# A nanobody against a helix-turn-helix protein

The target is the helix-turn-helix DNA binding domain protein from Wilnyevirus billnye.

Target sequence: MSEIQAMDPMAYRLLAIRRGLILKIDTGMELTRTATSLSVARRDGLTDKRTNRGALKDVNAFLETHGVPAAWSRTYPNG

Starting nanobody, numbered sequentially along the chain: DVQLQASGGGSVQAGGSLRLSCVASQNISSFAVMGWYRQVPGSQRERVALIGYKIAFLAGSVEGRFTISRDNAKNSIYLQMNNLKPEDSAVYYCRALSDSSYWGQGTQVTVSS

Folding the sequences together gives this model.
Amino acid sequence: MSEIQAMDPMAYRLLAIRRGLILKIDTGMELTRTATSLSVARRDGLTDKRTNRGALKDVNAFLETHGVPAAWSRTYPNG
Amino acid sequence: DVQLQASGGGSVQAGGSLRLSCVASQNISSFAVMGWYRQVPGSQRERVALIGYKIAFLAGSVEGRFTISRDNAKNSIYLQMNNLKPEDSAVYYCRALSDSSYWGQGTQVTVSS
Repeated sequence: MSEIQAMDPMAYRLLAIRRGLILKIDTGMELTRTATSLSVARRDGLTDKRTNRGALKDVNAFLETHGVPAAWSRTYPNG
Repeated sequence: DVQLQASGGGSVQAGGSLRLSCVASQNISSFAVMGWYRQVPGSQRERVALIGYKIAFLAGSVEGRFTISRDNAKNSIYLQMNNLKPEDSAVYYCRALSDSSYWGQGTQVTVSS
């Protein structure tokens, strides 16, 4: 199990946003019907990108600062 | 390659202030995250402060005392350190992060009792 600040609420939120971005890239689906993961990432100030791929890169950069390795979509496995 | 130059360190008494600067060799608007880390001998670098497009994150130990800011026109980030304590003594490194991690040279901060 990673030591990514298991008590750090920001790390948990970043992981949830990342999962939603990857799901959107790979399937076209969103995790919820109320907001896109891209819109959440932009609202929270994590990214200024208007694409899921660009936002994923930015969220991965934040997660790396928490000791979490980057994860990519199956569609674009190198980002 | 990105070159980062950190400066502004020095010696101060406890309760004092210092302002660190980090200048990049290229346009910093393209980096999603920049920030400051610090290291004492024998320990790993620890995260102090990060800054993205709209959000800043500060380690709990420095919250309320340190402020991070970003000036894209000067390709720089800054760390304003107020109410310094001896436990803040360390070498401070700036970092720029995108696909790769770029680190500056360190600048020493020494806080005396």

All structures and effects described here are computed predictions of the binding interface, not measurements.

## The CDR2 and CDR3 loops

Problem: What happens when the nanobody's Gly52, in CDR2, becomes Met?

Solution: Predicted binding is improved. The starting design has no reliable placement on the target, whereas Met52 settles against target Leu14, Leu46 and Phe62. Glycine offers these hydrophobic residues no side chain, so methionine probably supplies an anchor. This candidate becomes the parent sequence.

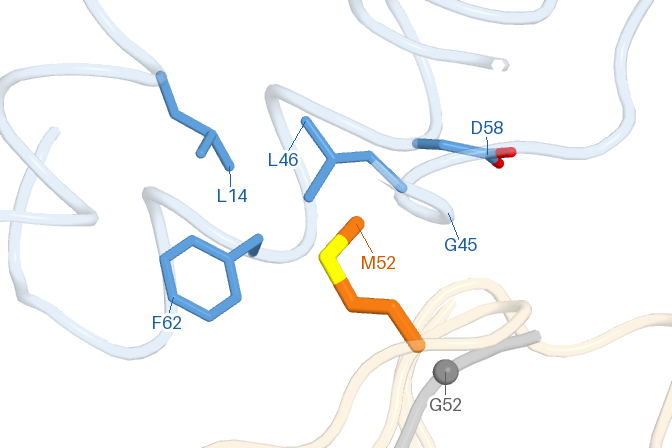
Gly52 to Met near target Leu14, Leu46 and Phe62, with the old side chain gray, the new one orange and target residues blue. Each close-up shows one of several predicted models, with close polar atoms joined by dashes; a bond that most other predictions lack is treated as absent in the text.

Problem: How does Ile55 to Tyr, also in CDR2, fare?

Solution: Predicted affinity is much lower. Ile55 rests on target Leu46, but the tyrosine candidate cannot be placed with confidence, leaving no contacts to explain why. Ile55 stays.

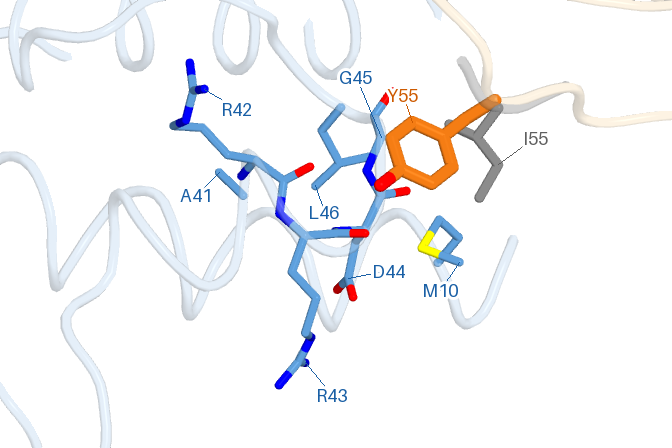
Ile55 to Tyr, overlaid on the parent pose near target Met10, Gly45 and Leu46.

Problem: What does Phe57 to Met do, further along CDR2?

Solution: Predicted binding is essentially unchanged. Methionine keeps the ring's contacts with target Met10 and Phe62 and adds Asp8 and His66. Touching more residues brings no clear gain, and the parent sequence stands.

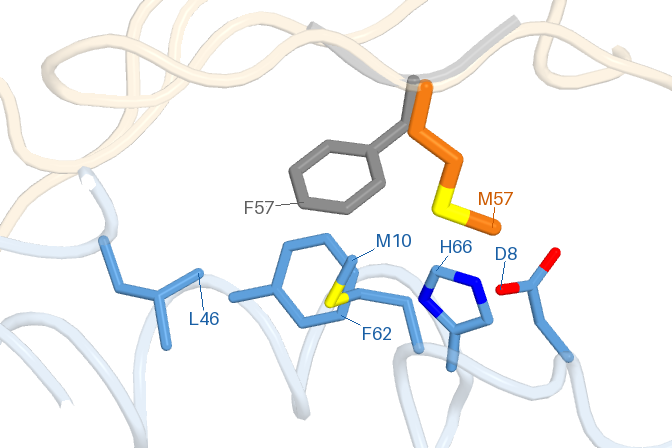
Phe57 to Met beside target Asp8, Met10, Phe62 and His66.

Problem: In CDR3, what follows from Ser98 to Tyr?

Solution: Predicted binding is sharply reduced. Ser98 only grazes target Ala61, and with tyrosine no dependable pose emerges. A bulky ring may disturb the loop at this edge of the interface. Serine remains.

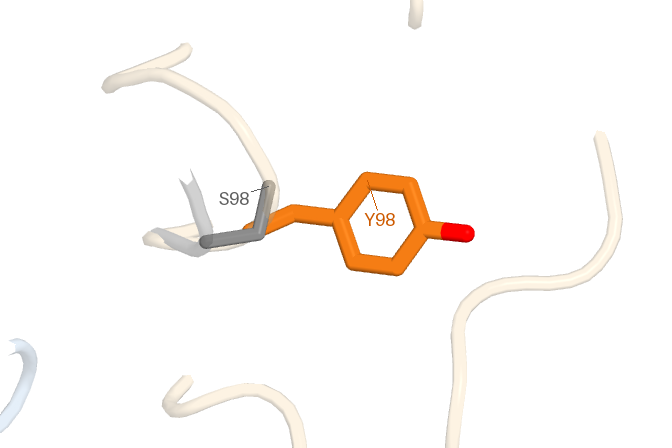
Ser98 to Tyr, overlaid on the parent pose, with no target residue close enough to draw.

## CDR2 and the surface around target Phe62

Problem: What if Ile55 to Tyr and Phe57 to Tyr are made together?

Solution: Predicted affinity is higher, and both enter the parent sequence. Where Ile55 met only target Leu46, Tyr55 also covers Met10 and Phe62, and its backbone hydrogen-bonds to that of target Gly45. Position 57 keeps target Phe62 and trades Met10 for Asp8 and His66.

Tyr55 alone fared badly, so its effect depends on its neighbour. The rings may fit as a pair, with one taking over Met10 as the other leaves it, though Tyr57 is never tested as a lone substitution.

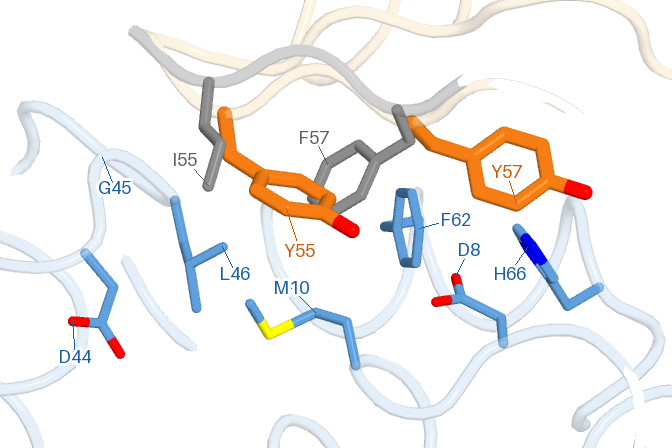
Ile55 to Tyr and Phe57 to Tyr near target Asp8, Met10, Gly45, Leu46, Phe62 and His66.

Problem: How does a positive charge in CDR2, Tyr57 to Arg, compare?

Solution: It gives much lower predicted affinity. Arginine forms a salt bridge with target Asp8 and still meets Phe62, but loses His66. The nanobody's framework Arg47 also stops packing against target Thr65. An exposed ion pair, competing with water, probably cannot repay that lost packing. Tyr57 is kept.

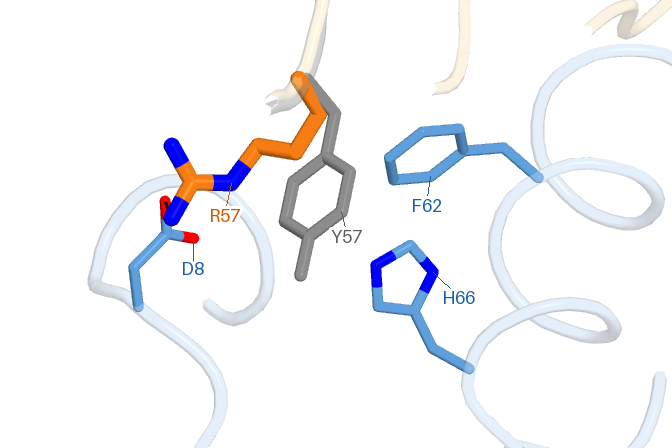
Tyr57 to Arg beside target Asp8, Phe62 and His66.

Problem: What is the effect of Met52 to Tyr in CDR2?

Solution: Predicted binding is greatly reduced. Met52 now lies against target Leu46, Asp58 and Phe62, while the tyrosine candidate has no trustworthy pose. A broad, rigid ring may not fit where a flexible chain does, and Met52 stays.

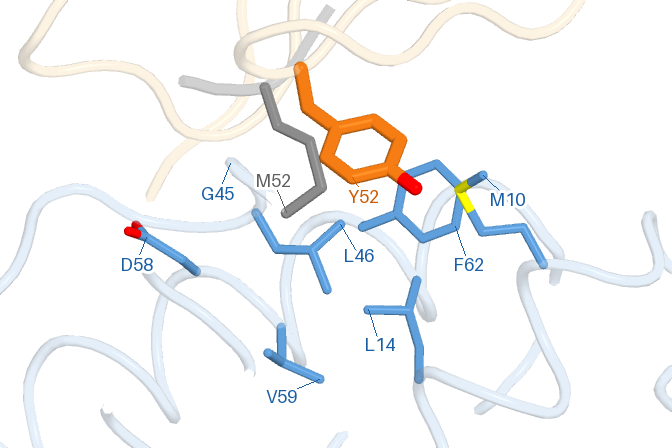
Met52 to Tyr among target Leu14, Leu46, Asp58 and Phe62.

## Across the three binding loops

Problem: What comes of pairing Val33 to Ala in CDR1 with Arg95 to Phe in CDR3?

Solution: Predicted affinity is far lower. Val33 sits on target Ala61 and Phe62, and Arg95 brushes Thr65. With both replaced, the nanobody's placement becomes uncertain. This candidate cannot separate the two effects, and neither substitution is kept.

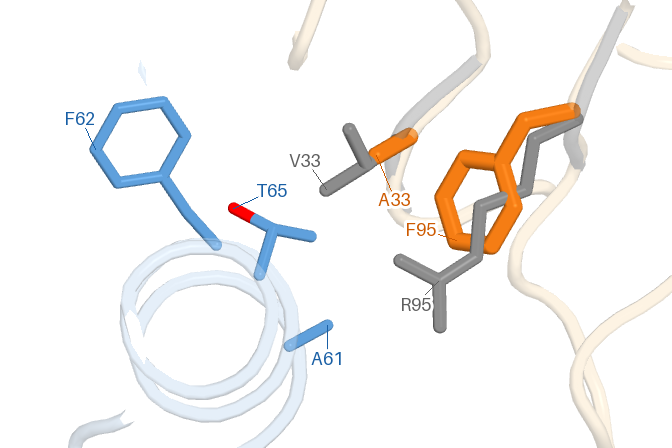
Val33 to Ala and Arg95 to Phe, overlaid on the parent pose near target Ala61, Phe62 and Thr65.

Problem: Back in CDR2, what does Tyr53 to Leu do?

Solution: It leaves predicted binding about unchanged. Tyrosine lies along target Gly45, Thr47 and Asp48. Leucine keeps the latter two contacts and meets Gly45 through a backbone hydrogen bond instead. The ring appears dispensable, but the parent sequence stays as it is.

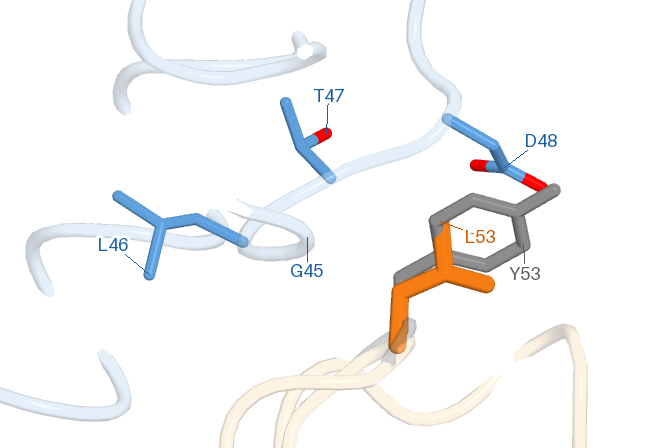
Tyr53 to Leu beside target Gly45, Thr47 and Asp48.

Problem: And Ser98 to Gly, in CDR3?

Solution: Predicted binding is again roughly unchanged. The faint contact with target Ala61 disappears, suggesting that serine contributes little. This position accepts losing its side chain, though it did not accept tyrosine. Ser98 is retained.

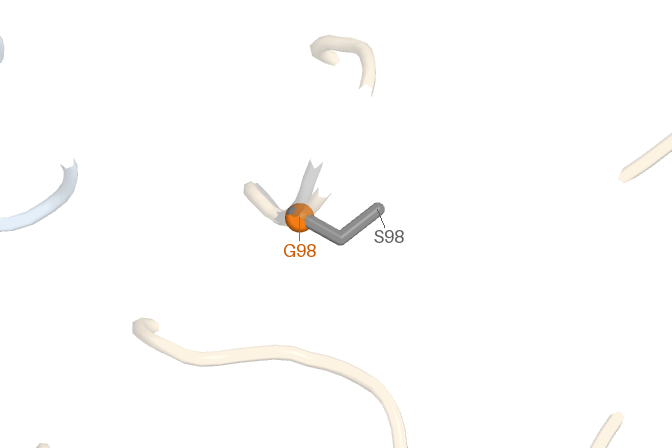
Ser98 to Gly, with no target residue near enough to show.

Problem: How does CDR2 respond to Met52 to Gly together with Tyr53 to Arg?

Solution: Predicted binding is heavily reduced. No convincing pose replaces the one with Met52 on target Leu46, Asp58 and Phe62 and Tyr53 on the Gly45 loop. The starting design also had Gly52 and lacked a pose, so losing methionine is a plausible cause, but arginine's share is unknown. Both are dropped.

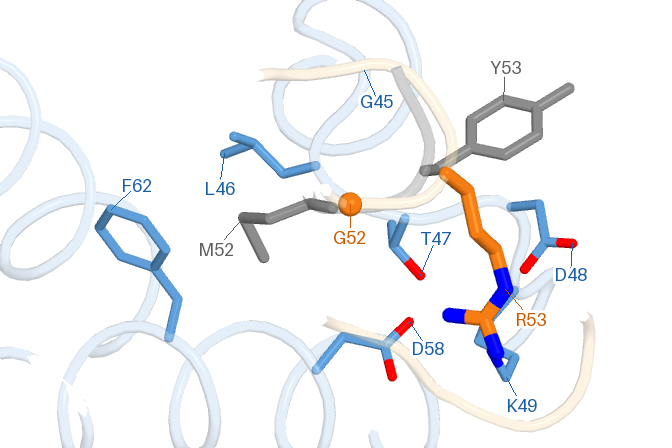
Met52 to Gly and Tyr53 to Arg, overlaid on the parent pose near target Leu46, Thr47, Asp48 and Phe62.

Problem: What about exchanging one hydrophobic side chain for another, Met52 to Leu?

Solution: Predicted affinity is much lower, and Met52 stays. Leucine yields no reliable pose to match methionine's fit against target Leu46, Asp58 and Phe62. With glycine, tyrosine and leucine all faring poorly, the site seems to need a long, unbranched, flexible chain, beyond hydrophobicity alone.

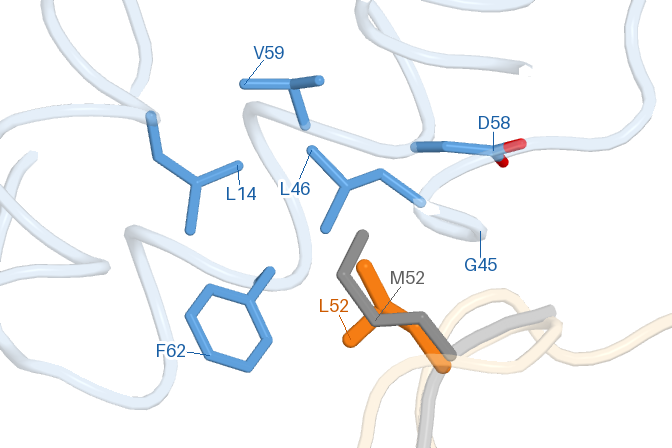
Met52 to Leu among target Leu14, Leu46, Asp58 and Phe62.

Problem: What does Val33 to Ala in CDR1 do by itself?

Solution: Predicted binding is steeply reduced, and the pose becomes uncertain. Alanine lacks the two methyl groups with which valine probably reaches target Ala61 and Phe62. This substitution alone could account for the earlier loss alongside Arg95 to Phe. Val33 remains.

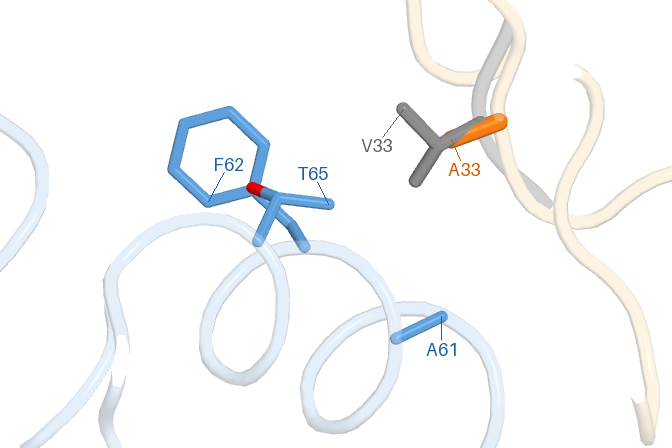
Val33 to Ala, overlaid on the parent pose near target Ala61, Phe62 and Thr65.

## Around the target's Gly45 loop

Problem: How do two conservative CDR2 substitutions, Lys54 to Arg and Tyr57 to Phe, fare together?

Solution: Predicted affinity is far lower. Arg54 keeps the backbone hydrogen bond to target Gly45 but loses lysine's packing there. Phe57 holds only target His66, giving up Asp8 and Phe62. Either loss could matter, and the parent sequence keeps both original residues.

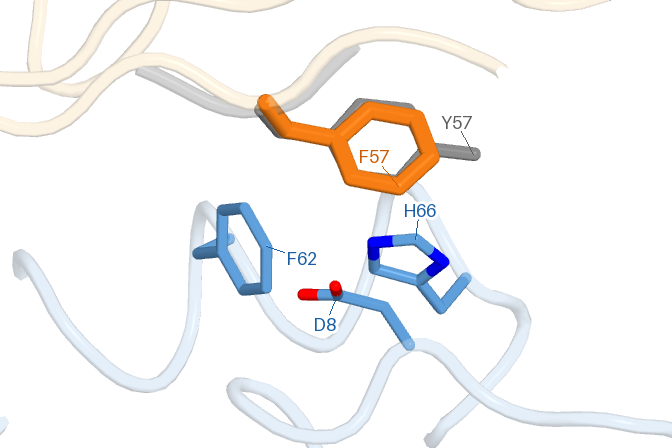
Tyr57 to Phe beside target Asp8, Phe62 and His66.

Problem: What results from Val33 to Gln in CDR1 with Lys54 to Phe in CDR2?

Solution: Predicted binding is strongly reduced, and neither is adopted. Val33 meets target Ala61 and Phe62, and Lys54 meets Gly45, but this candidate cannot be positioned reliably. Polar glutamine may suit the hydrophobic spot poorly, although Phe54 could equally be responsible.

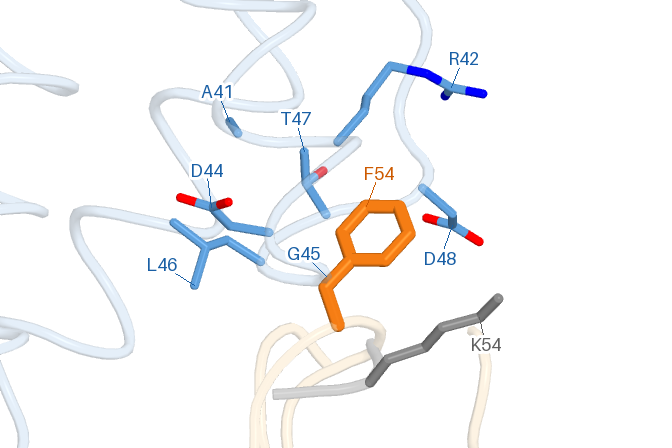
Lys54 to Phe, overlaid on the parent pose near target Asp44, Gly45 and Leu46.

Problem: What happens with Tyr55 to Gly in CDR2?

Solution: Predicted affinity is much lower, with no credible pose. Glycine could in principle keep the backbone bond to target Gly45, but it cannot cover Met10, Leu46 and Phe62, and it may loosen the loop. Tyr55 stays.

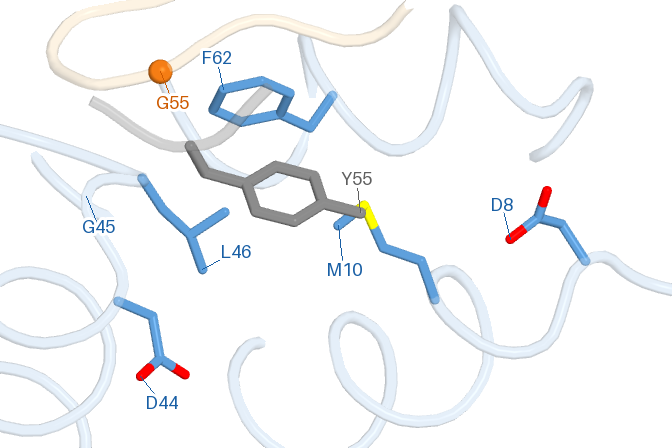
Tyr55 to Gly near target Met10, Gly45, Leu46 and Phe62.

Problem: And with Tyr53 to Ala, in the same loop?

Solution: Predicted binding is greatly improved, and the substitution is kept. Alanine retains target Thr47, gives up Asp48, and exchanges packing on Gly45 for a backbone hydrogen bond. Elsewhere, the nanobody's Met52 leaves target Asp58, and its Tyr57 leaves Asp8. Leu53 made the same hydrogen bond without a gain, so the contacts do not fully explain the result. A small side chain may let the two backbones settle together more comfortably.

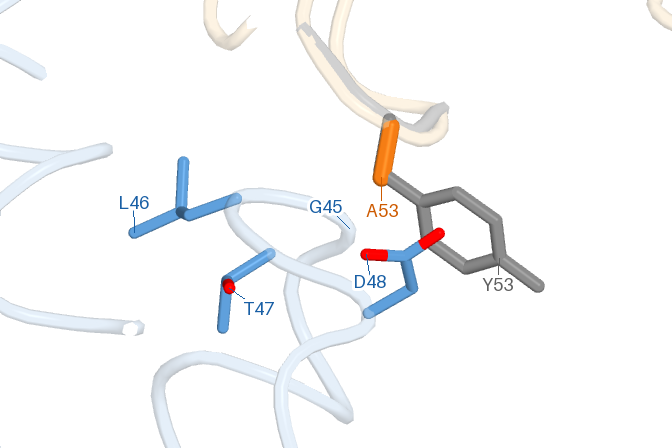
Tyr53 to Ala beside target Gly45, Thr47 and Asp48.

## The whole interface

The best design overall carries Gly52 to Met, Tyr53 to Ala, Ile55 to Tyr and Phe57 to Tyr. Its predicted binding is far better than the starting design's, and its interface is modelled with confidence.

Final nanobody: DVQLQASGGGSVQAGGSLRLSCVASQNISSFAVMGWYRQVPGSQRERVALIMAKYAYLAGSVEGRFTISRDNAKNSIYLQMNNLKPEDSAVYYCRALSDSSYWGQGTQVTVSS

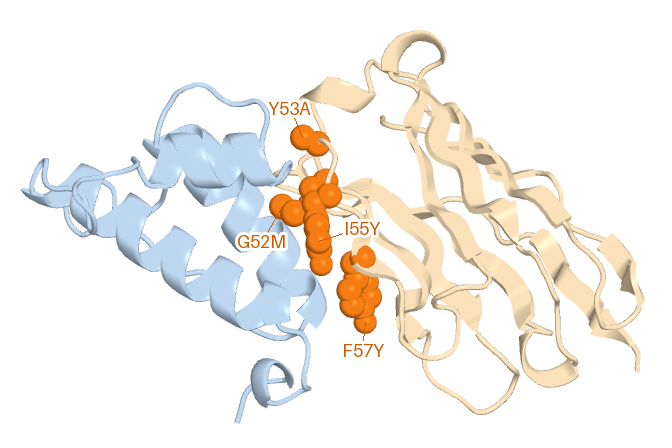
The final complex, with the target pale blue, the nanobody pale orange and the side chains that differ from the start as orange spheres.

The predictions favor a binder that surrounds target Phe62 and covers nearby Leu46 and Met10. That calls for flexible methionine at nanobody position 52, tyrosines paired at 55 and 57, and valine at 33. Along the target's Gly45 loop, they favor backbone hydrogen bonds from nanobody positions 53 to 55, with small alanine at 53 and lysine left at 54.

Other nanobody residues support this core, though they are never varied. Arg47 forms a salt bridge with target Glu3 and a hydrogen bond to the Thr65 backbone, Leu50 meets Phe62 and Thr65, Ala32 meets Asp58, and Leu97 meets Ala61.

The predictions disfavor shrinking nanobody Val33 or Tyr55, replacing Met52 with a branched or aromatic residue, putting a bulky ring at 98, and trading packing at 57 for a salt bridge.